# Designing an antibody Fv against a TfoX/Sxy family protein from Rhodobacterales

Target sequence: MSLSDGDIAFAVDLFADLGALTTRKMFGGMCLYHDGTVFALQSSDGRLYLKTKDPIGLFDSQTDQFHNMPYYAVPEDLLDDPDAACAAARTALMALA

Starting Fv, numbered sequentially along each chain: VH: QVQLVQSGAEVKKPGSSVKVSCKASGGSINKHAISWVRQAPGQGLEWMGWILQRYGRKNYAQKFQGRVIITADESSNTAYMELNSLKSEDTAVYYCAKRPDRTELGLPDVYGGIFAIWGQGTMVTVSS VL: DIVLTQTPLSLPVSLGDQASISCRSSQSIVYILGIIALHWYLQKPGQSPKLLIYKVSDRASGVPDRFSGSGSGTDFTLKISRVEAEDLGVYFCSQKNQGSPLTFGAGTKLELK

Structure prediction before any mutation:
């Protein structure tokens, strides 16, 4: 399966305020990078995940893990809140450094 | 700055439907979700659902699931809330509302479910 | 769903009084990154609600400093240091927690004795 153009546009727009975004397709999905660092994954069904070792610290809740990888689903409430989604992404990026 | 203007008051019979409009001016309805909130006479506020038109996403409060339809039309910059199978308990003022533009409360900040911009309200009366 | 219980439901005051309104939640309120999405609105008769305080204690633009919010966990308070005539109306708290729908308190009517 592959992402629709609408799904990709949504993901890019949600995180647009981070700046320096790039994308790379992978096996039916997409990864988002900030300044060369991968921070998010969009699976083939359009669902968004952030890369983190500590989803509870990041989201204040345990969200679904993407397979066995260190990517955890963005809470649905953040899909209407780009400032919150970007704040979570910045926090995840800082922890990965 | 965004203003939200709603359609006029309506009187409805039980079992019918109502569709309330909410037109934005001074900005696009697409950037942030538009929520619908109602208030029965003498009662508190009740969140009904939201739409994020940019991505065709919407969410309804469980109480209204199956009776409420929230839509938006980008070309007219208008959101709509339709409530079906009306009962007398649905008599209320219906508001559309949204989060602030960044400049009104400050630079980018995380709020969570905040309503700084409200429509004027639409009274819907359901009587037999 | 998270229930917000406001007390009192009616608060008679004289102008110049200090007023205190409580909002208690049925569980702790956390949105993300430790942010507490608890907000206060004032609704004057015949008007839409107006945002007053956001994130527990931050005043919205144009709100006088006689309004203050505080609290944590499940217990939140709105205080008015000296009530003026334009402060009369119904005060609502609201919350947004992750995974739960947005809810409002039932309101507290601030009215003259």
């Amino acid at each position: 399966m592959s992402l629709s153009d609408g799904d990709i546009a949504f993901a890019v727009d949600l995180f647009a305020d981070l700046g320096a975004l790039t994308t790379r397709k992978m096996f039916g999905g997409m990864c988002l990078y900030h300044d060369g660092t991968v921070f998010a994954l969009q699976s083939s069904d359009g669902r968004l995940y952030l890369k983190t070792k500590d989803p509870i610290g990041l989201f204040d809740s345990q969200t679904d893990q993407f397979h066995n990888m260190p990517y955890y689903a963005v809470p649905e409430d953040l899909l209407d809140d780009p400032d919150a989604a970007c704040a979570a992404a910045r926090t995840a990026l800082m922890a990965l450094a | 700055q965004v203003q939200l203007v709603q359609s006029g008051a309506e009187v409805k019979k039980p079992g019918s439907s109502v569709k309330v409009s909410c037109k934005a001016s001074g900005g696009s309805i697409n950037k942030h979700a538009i929520s619908w909130v109602r208030q029965a006479p003498g009662q508190g506020l009740e969140w009904m659902g939201w739409i994020l038109q940019r991505y065709g996403r919407k969410n309804y409060a469980q109480k209204f699931q199956g009776r409420v339809i929230i839509t938006a039309d980008e070309s007219s910059n208008t959101a709509y809330m339709e409530l079906n199978s009306l009962k007398s308990e649905d008599t209320a003022v219906y508001y559309c509302a949204k989060r602030p533009d960044r400049t009104e409360l400050g630079l980018p900040d995380v709020y969570g479910g905040i309503f700084a911009i409200w429509g004027q309200g639409t009274m819907v009366t359901v009587s037999s | 769903d998270i229930v917000l219980t406001q007390t009192p439901l009616s608060l008679p005051v004289s102008l110049g009084d200090q007023a205190s309104i409580s909002c208690r939640s049925s569980q702790s309120i956390v949105y993300i990154l430790g942010i507490i999405a608890l907000h206060w609105y004032l609704q004057k008769p015949g008007q839409s609600p107006k945002l007053l305080i956001y994130k527990v204690s931050d005043r919205a633009s144009g709100v006088p400093d006689r309004f203050s919010g505080s609290g944590s966990g499940t217990d939140f308070t709105l205080k008015i240091s000296r009530v003026e005539a334009e402060d009369l109306g119904v005060y609502f708290c609201s919350q947004k927690n992750q995974g739960s729908p947005l809810t409002f308190g039932a309101g507290t009517k601030l009215e003259l004795k």

All structures and effects described here come from a predictive model rather than measurement, and real binding may differ.

## Design 1

Heavy-chain R102D with light-chain L33R is expected to reduce affinity sharply. No reliable complex emerges, so the new contacts are unknown. Previously, R102 formed salt bridges with target D17 and D83, which aspartate would probably repel. L33 lay against target L58, A87 and T91, a largely nonpolar site ill suited to a charge.

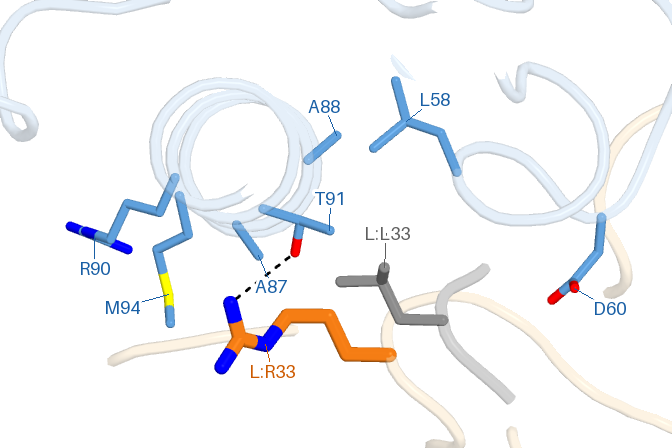
Light-chain L33R near target L58, A87 and T91, with the old side chain gray, the new one orange and the target blue. Throughout, dashed lines are the polar contacts of just the one model drawn; the discussion ignores those that don't recur across predictions.

## Design 2

Heavy-chain V110G with light-chain Q98L is predicted to be beneficial. In CDR-L3, glutamine's hydrogen bonds to target S61 and the F59 backbone give way to leucine packing against F59, P75, D77 and L78, a plausible hydrophobic gain. In CDR-H3, glycine gives up valine's packing on target A84, while neighboring Y111 gains a backbone hydrogen bond to target D81. Both mutations enter the baseline.

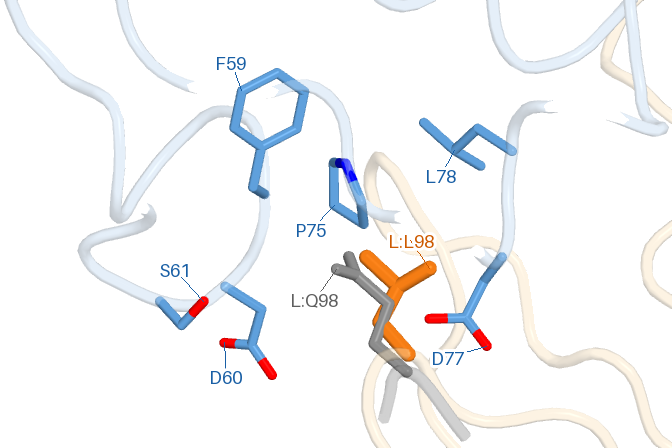
Light-chain Q98L among target F59, P75, D77 and L78.

## Design 3

Heavy-chain L52I with light-chain G99F is expected to enhance affinity. F99 keeps the backbone hydrogen bond to target D77 and lays a ring across S61, T63 and P75, covering surface that glycine cannot. Position 52 in CDR-H2 shifts from target F10 to D80, and heavy-chain K31 gains a salt bridge with target D13. The pair is carried forward.

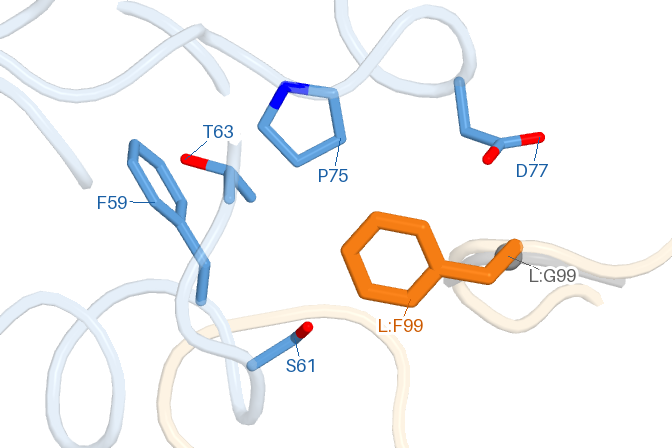
Light-chain G99F beside target S61, T63, P75 and D77.

## Design 4

Light-chain I32V and N97S are together predicted to be beneficial. In CDR-L1, valine contacts target L78 and A84, where isoleucine contacted F59 and L78. The smaller residue may let the loop settle, since neighboring L33 gains packing and a backbone hydrogen bond with target L58. Position 97 only grazes target D77 either way. This becomes the baseline.

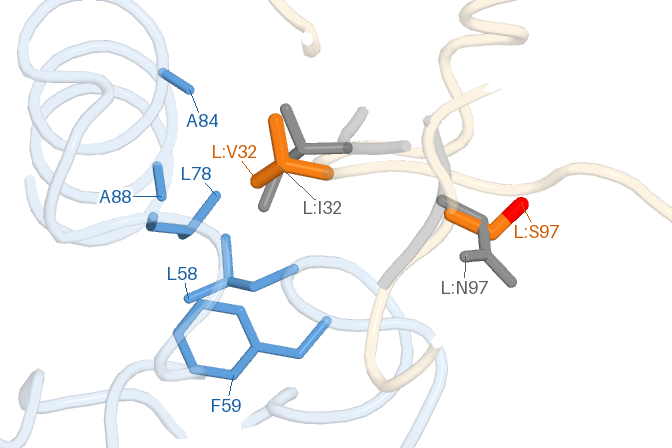
Light-chain I32V and N97S, with target L58, F59, L78 and A84.

## Design 5

Heavy-chain R57Q with light-chain L98I is predicted to be strongly deleterious. Glutamine still meets target F10 but cannot replace arginine's salt bridge with D7. Isoleucine retains target F59, P75 and L78 but loses D77, perhaps because it branches closer to the backbone. The baseline stands.

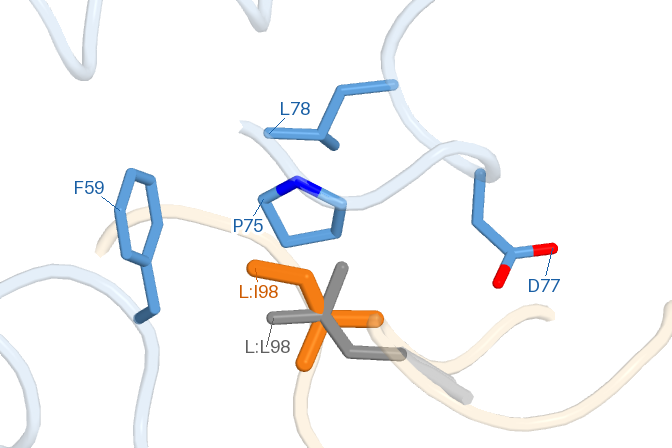
Light-chain L98I with target F59, P75, D77 and L78.

## Design 6

Light-chain D58N with A60L is predicted to be neutral. Neither CDR-L2 position makes lasting contact with the target before or after, which probably explains the indifference. Neither mutation is kept.

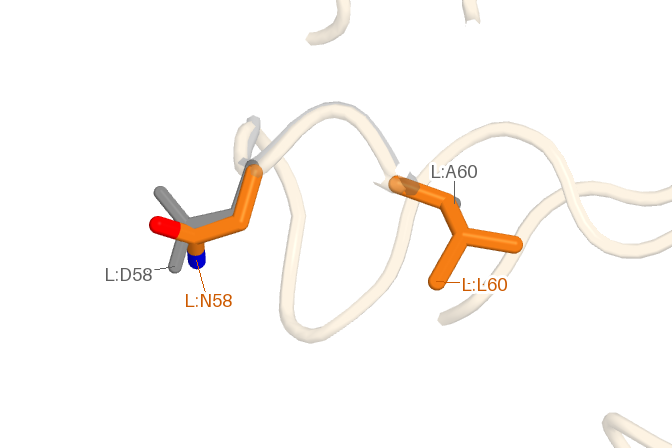
Light-chain D58N and A60L, with no target residue near enough to draw.

## Design 7

Light-chain L33A with F99L is expected to reduce affinity greatly. Alanine loses leucine's packing on target L58, A87, A88 and T91, along with the backbone bond to L58. L99 still reaches target S61 and P75 but loses T63 and the bond to D77. Both replacements appear too small for their sites, and both are dropped.

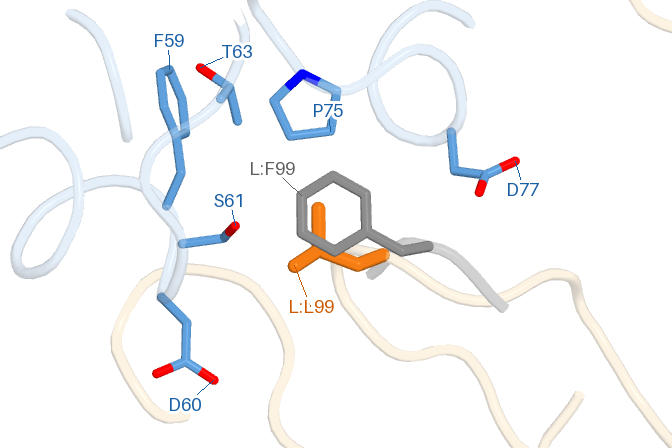
Light-chain F99L near target S61, T63, P75 and D77.

## Design 8

Heavy-chain Y55S with light-chain F99W is predicted to be deleterious. Tyrosine covered target A9, F10 and D13 and hydrogen-bonded to D13, whereas serine retains only F10. Tryptophan preserves phenylalanine's contacts and adds a hydrogen bond to the target F59 backbone, although light-chain L33 loses its bond to target L58. Losing tyrosine is a plausible cause, but tryptophan may contribute.

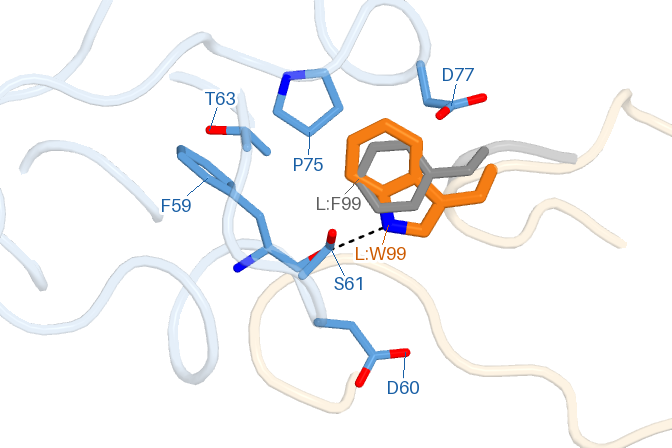
Light-chain F99W with target F59, S61, T63 and P75.

## Design 9

Heavy-chain W50E with light-chain L33G is expected to reduce affinity severely. Tryptophan rested on target L79 and D80, while glutamate makes no stable contact and is poorly suited to this acidic region. Glycine merely brushes target T91, vacating leucine's site. New salt bridges from heavy-chain R54 to target D13 and from heavy-chain R57 to target E76 apparently cannot compensate.

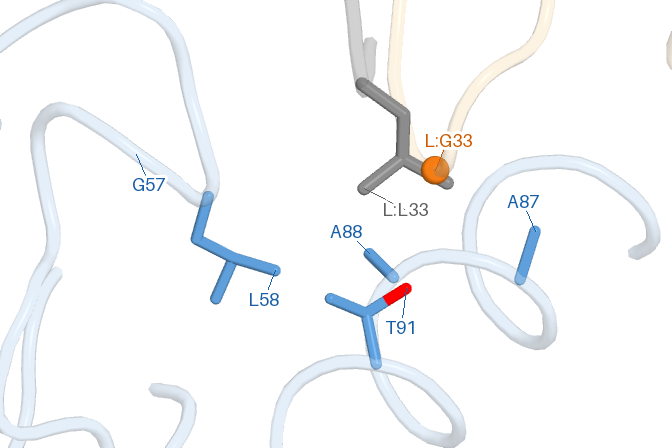
Light-chain L33G near target L58, A87, A88 and T91.

## Design 10

For heavy-chain P108L with light-chain Y31H, the predicted effect is strongly deleterious. Tyrosine packed against target L78 and A84 and hydrogen-bonded to D81, but the shorter histidine hardly reaches any of them. Position 108 only skims target D83 in either form, though removing proline could alter the shape of CDR-H3.

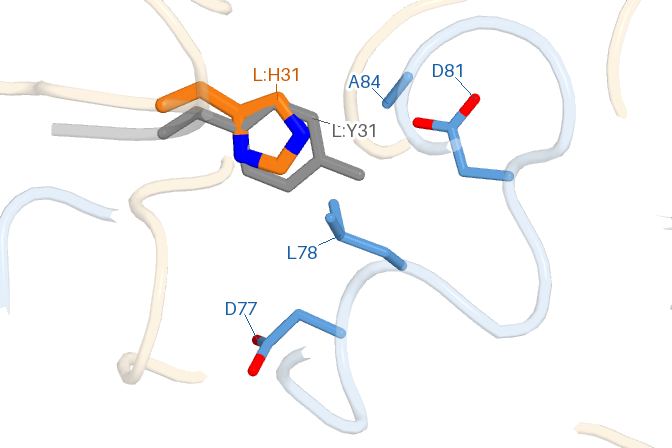
Light-chain Y31H beside target L78, D81 and A84.

## Design 11

Heavy-chain I52V with R57S is expected to reduce affinity markedly. Serine loses the salt bridge with target D7 and most contact with F10. Valine gives up isoleucine's already faint contacts with target F10, L79 and D80. Shortening both residues probably loosens the hold of CDR-H2.

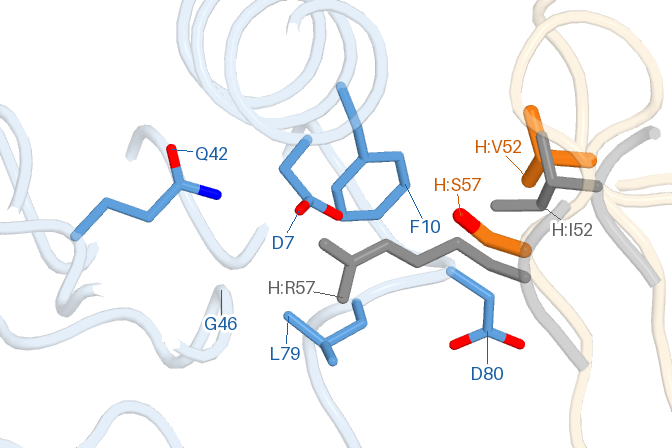
Heavy-chain R57S and I52V near target D7, F10, L79 and D80.

## Design 12

Heavy-chain H32I with light-chain L98Q is predicted to be highly deleterious. The restored glutamine hydrogen-bonds to the target F59 backbone but loses packing on D77 and L78, and neighboring F99 loses its bond to D77. Position 32 has no persistent target contact either way, so position 98 is the likelier cause, consistent with Design 2.

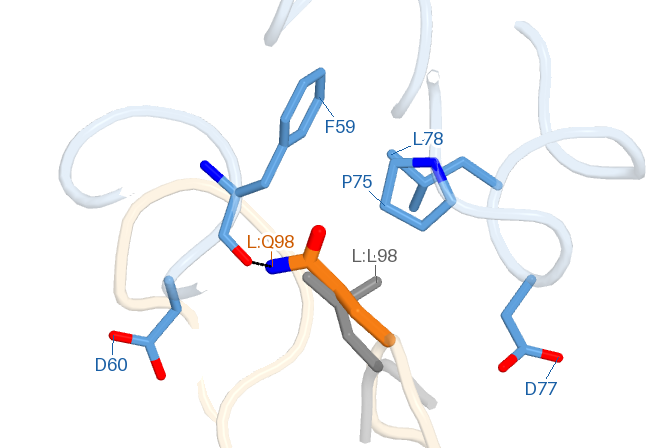
Light-chain L98Q among target F59, P75, D77 and L78.

## Design 13

Heavy-chain Y111V with light-chain Y31R is expected to reduce affinity drastically. The model finds no dependable binding arrangement, leaving the cause uncertain. Y111 had covered target D83, A84 and A87, while Y31 bridged target L78, A84 and D81. Arginine could in principle pair with D81 but may replace the ring's packing poorly.

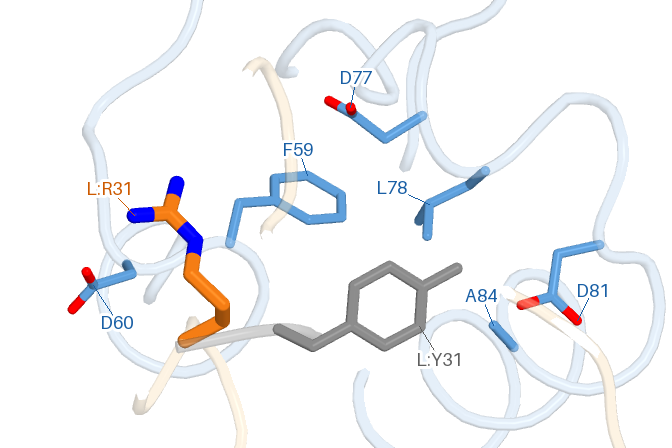
Light-chain Y31R, overlaid on the baseline pose, with target L78, D81 and A84.

## Design 14

A strongly deleterious effect is predicted for heavy-chain Y111P with light-chain F99M. Proline abandons target D83, A84 and A87, barely reaching D81, and may distort CDR-H3. Methionine retains only a trace of contact with target S61, losing T63, P75 and the D77 bond. As with leucine, a nonaromatic residue seems a poor substitute at position 99.

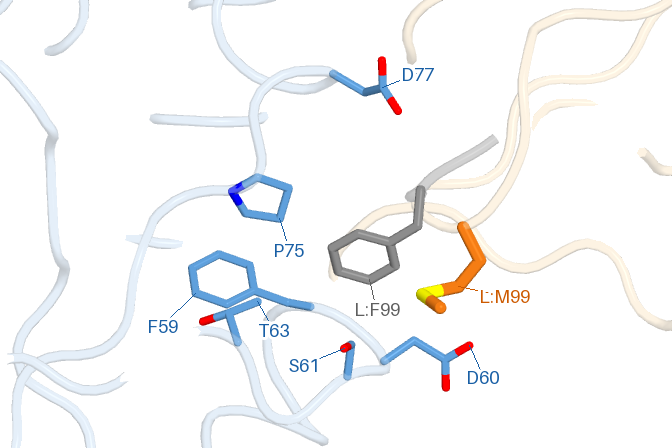
Light-chain F99M near target S61, T63, P75 and D77.

## Design 15

Heavy-chain R102K with light-chain L98K is expected to reduce affinity substantially. K102 preserves both salt bridges, to target D17 and D83. K98 leaves target P75 and D77, instead pairing with D60 and bonding to the L58 backbone, while light-chain L33 loses its own bond to L58. The new charge pair seems a poor trade for leucine's fit.

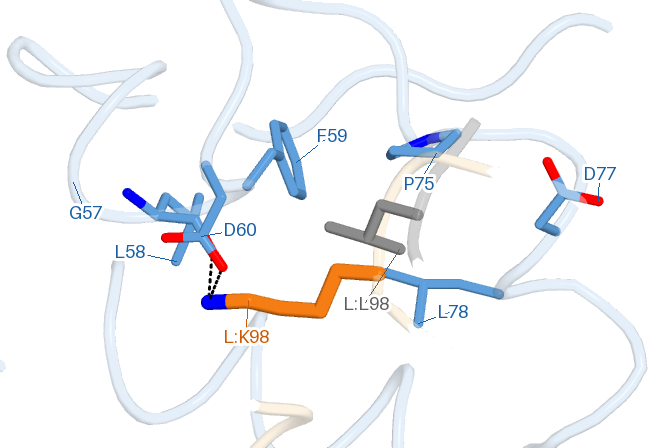
Light-chain L98K with target L58, F59, D60 and L78.

## Design 16

Heavy-chain R57S with light-chain L33Y is predicted to be very deleterious. Serine loses both target D7 and F10. Tyrosine only grazes target G57 and L58, no longer covering A87, A88 and T91. Alongside alanine and glycine, this suggests that the site prefers a medium-sized aliphatic residue.

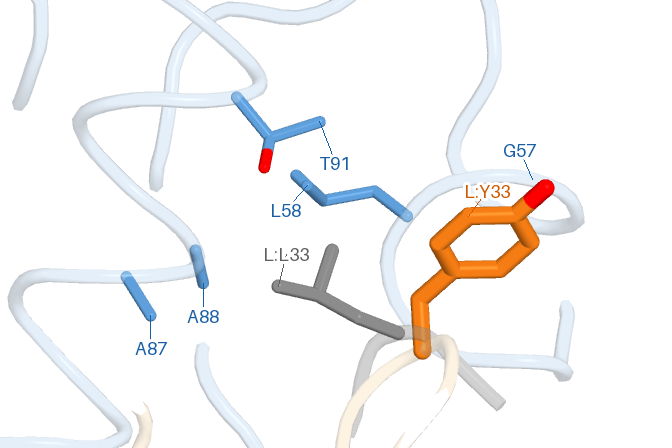
Light-chain L33Y near target G57, L58, A87 and T91.

## Design 17

Heavy-chain R57K with Y111E is expected to leave affinity about unchanged. Lysine keeps the target D7 salt bridge and F10 packing, suggesting that a long, positive side chain suffices. Glutamate loses tyrosine's packing and sits near the like charges of target D81 and D83, so the contacts do not explain why it is tolerated. The baseline is retained.

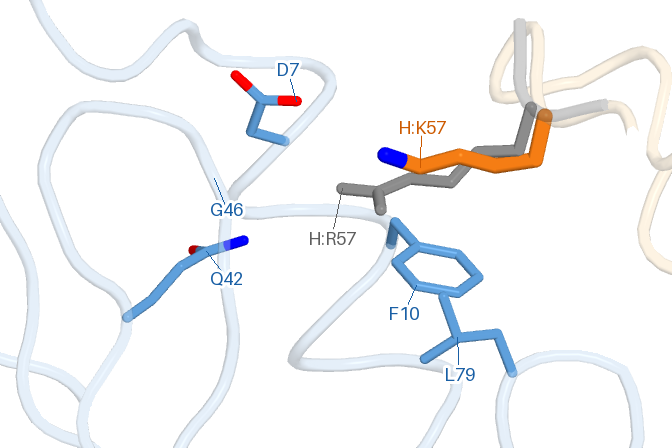
Heavy-chain R57K beside target D7 and F10.

## Design 18

Heavy-chain N59R with R102M is predicted to be deleterious. Asparagine scarcely met target E76, whereas R59 forms a salt bridge with D77. Methionine still rests against target D83 but loses the bridges to D17 and D83, probably outweighing that gain. Light-chain L33 also loses its bond to target L58.

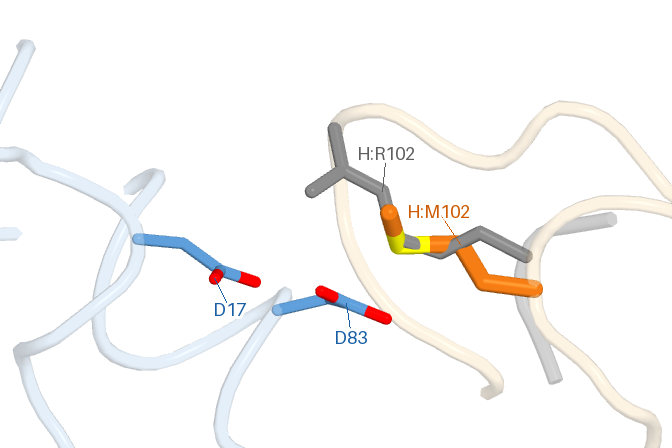
Heavy-chain R102M with target D17 and D83.

## What the predictions favor

Design 4 is the best overall, with a confidently modelled interface and much higher predicted affinity than the start. It carries heavy-chain L52I and V110G and light-chain I32V, N97S, Q98L and G99F.

Final sequence: VH: QVQLVQSGAEVKKPGSSVKVSCKASGGSINKHAISWVRQAPGQGLEWMGWIIQRYGRKNYAQKFQGRVIITADESSNTAYMELNSLKSEDTAVYYCAKRPDRTELGLPDGYGGIFAIWGQGTMVTVSS VL: DIVLTQTPLSLPVSLGDQASISCRSSQSIVYVLGIIALHWYLQKPGQSPKLLIYKVSDRASGVPDRFSGSGSGTDFTLKISRVEAEDLGVYFCSQKSLFSPLTFGAGTKLELK

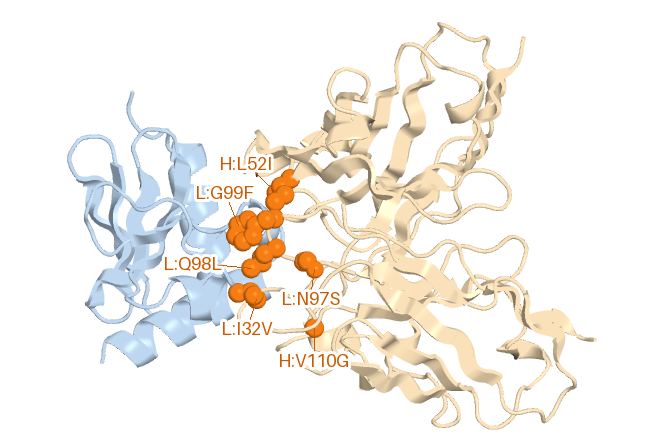
The final complex, with the target pale blue, the binder pale orange and mutated side chains as orange spheres.

Because mutations come in pairs, individual preferences remain inferences. On the light chain, the predictions favor close-fitting, largely hydrophobic side chains. Leucine at 33 covers target L58, A87, A88 and T91, and leucine at 98 meets F59, P75 and L78. Position 99 suits an aromatic ring over target S61, T63 and P75. Valine at 32 and tyrosine at 31 share target L78 and A84, with the tyrosine also bonding to D81.

On the heavy chain, they favor long, positive side chains at 57, facing target D7, and at 102, facing D17 and D83. Aromatic W50 covers target L79 and D80, and Y55 covers the helix bearing A9, F10 and D13. Heavy-chain K31 and R99 and light-chain K96 add salt bridges to target D13, D81 and D77, respectively.

The predictions argue against removing the positive charge at heavy-chain 57 or 102, shrinking the aromatics at heavy-chain 50 and 55 or light-chain 31 and 99, and replacing either key leucine. Although this target is acidic, extra salt bridges do not appear to make up for lost packing.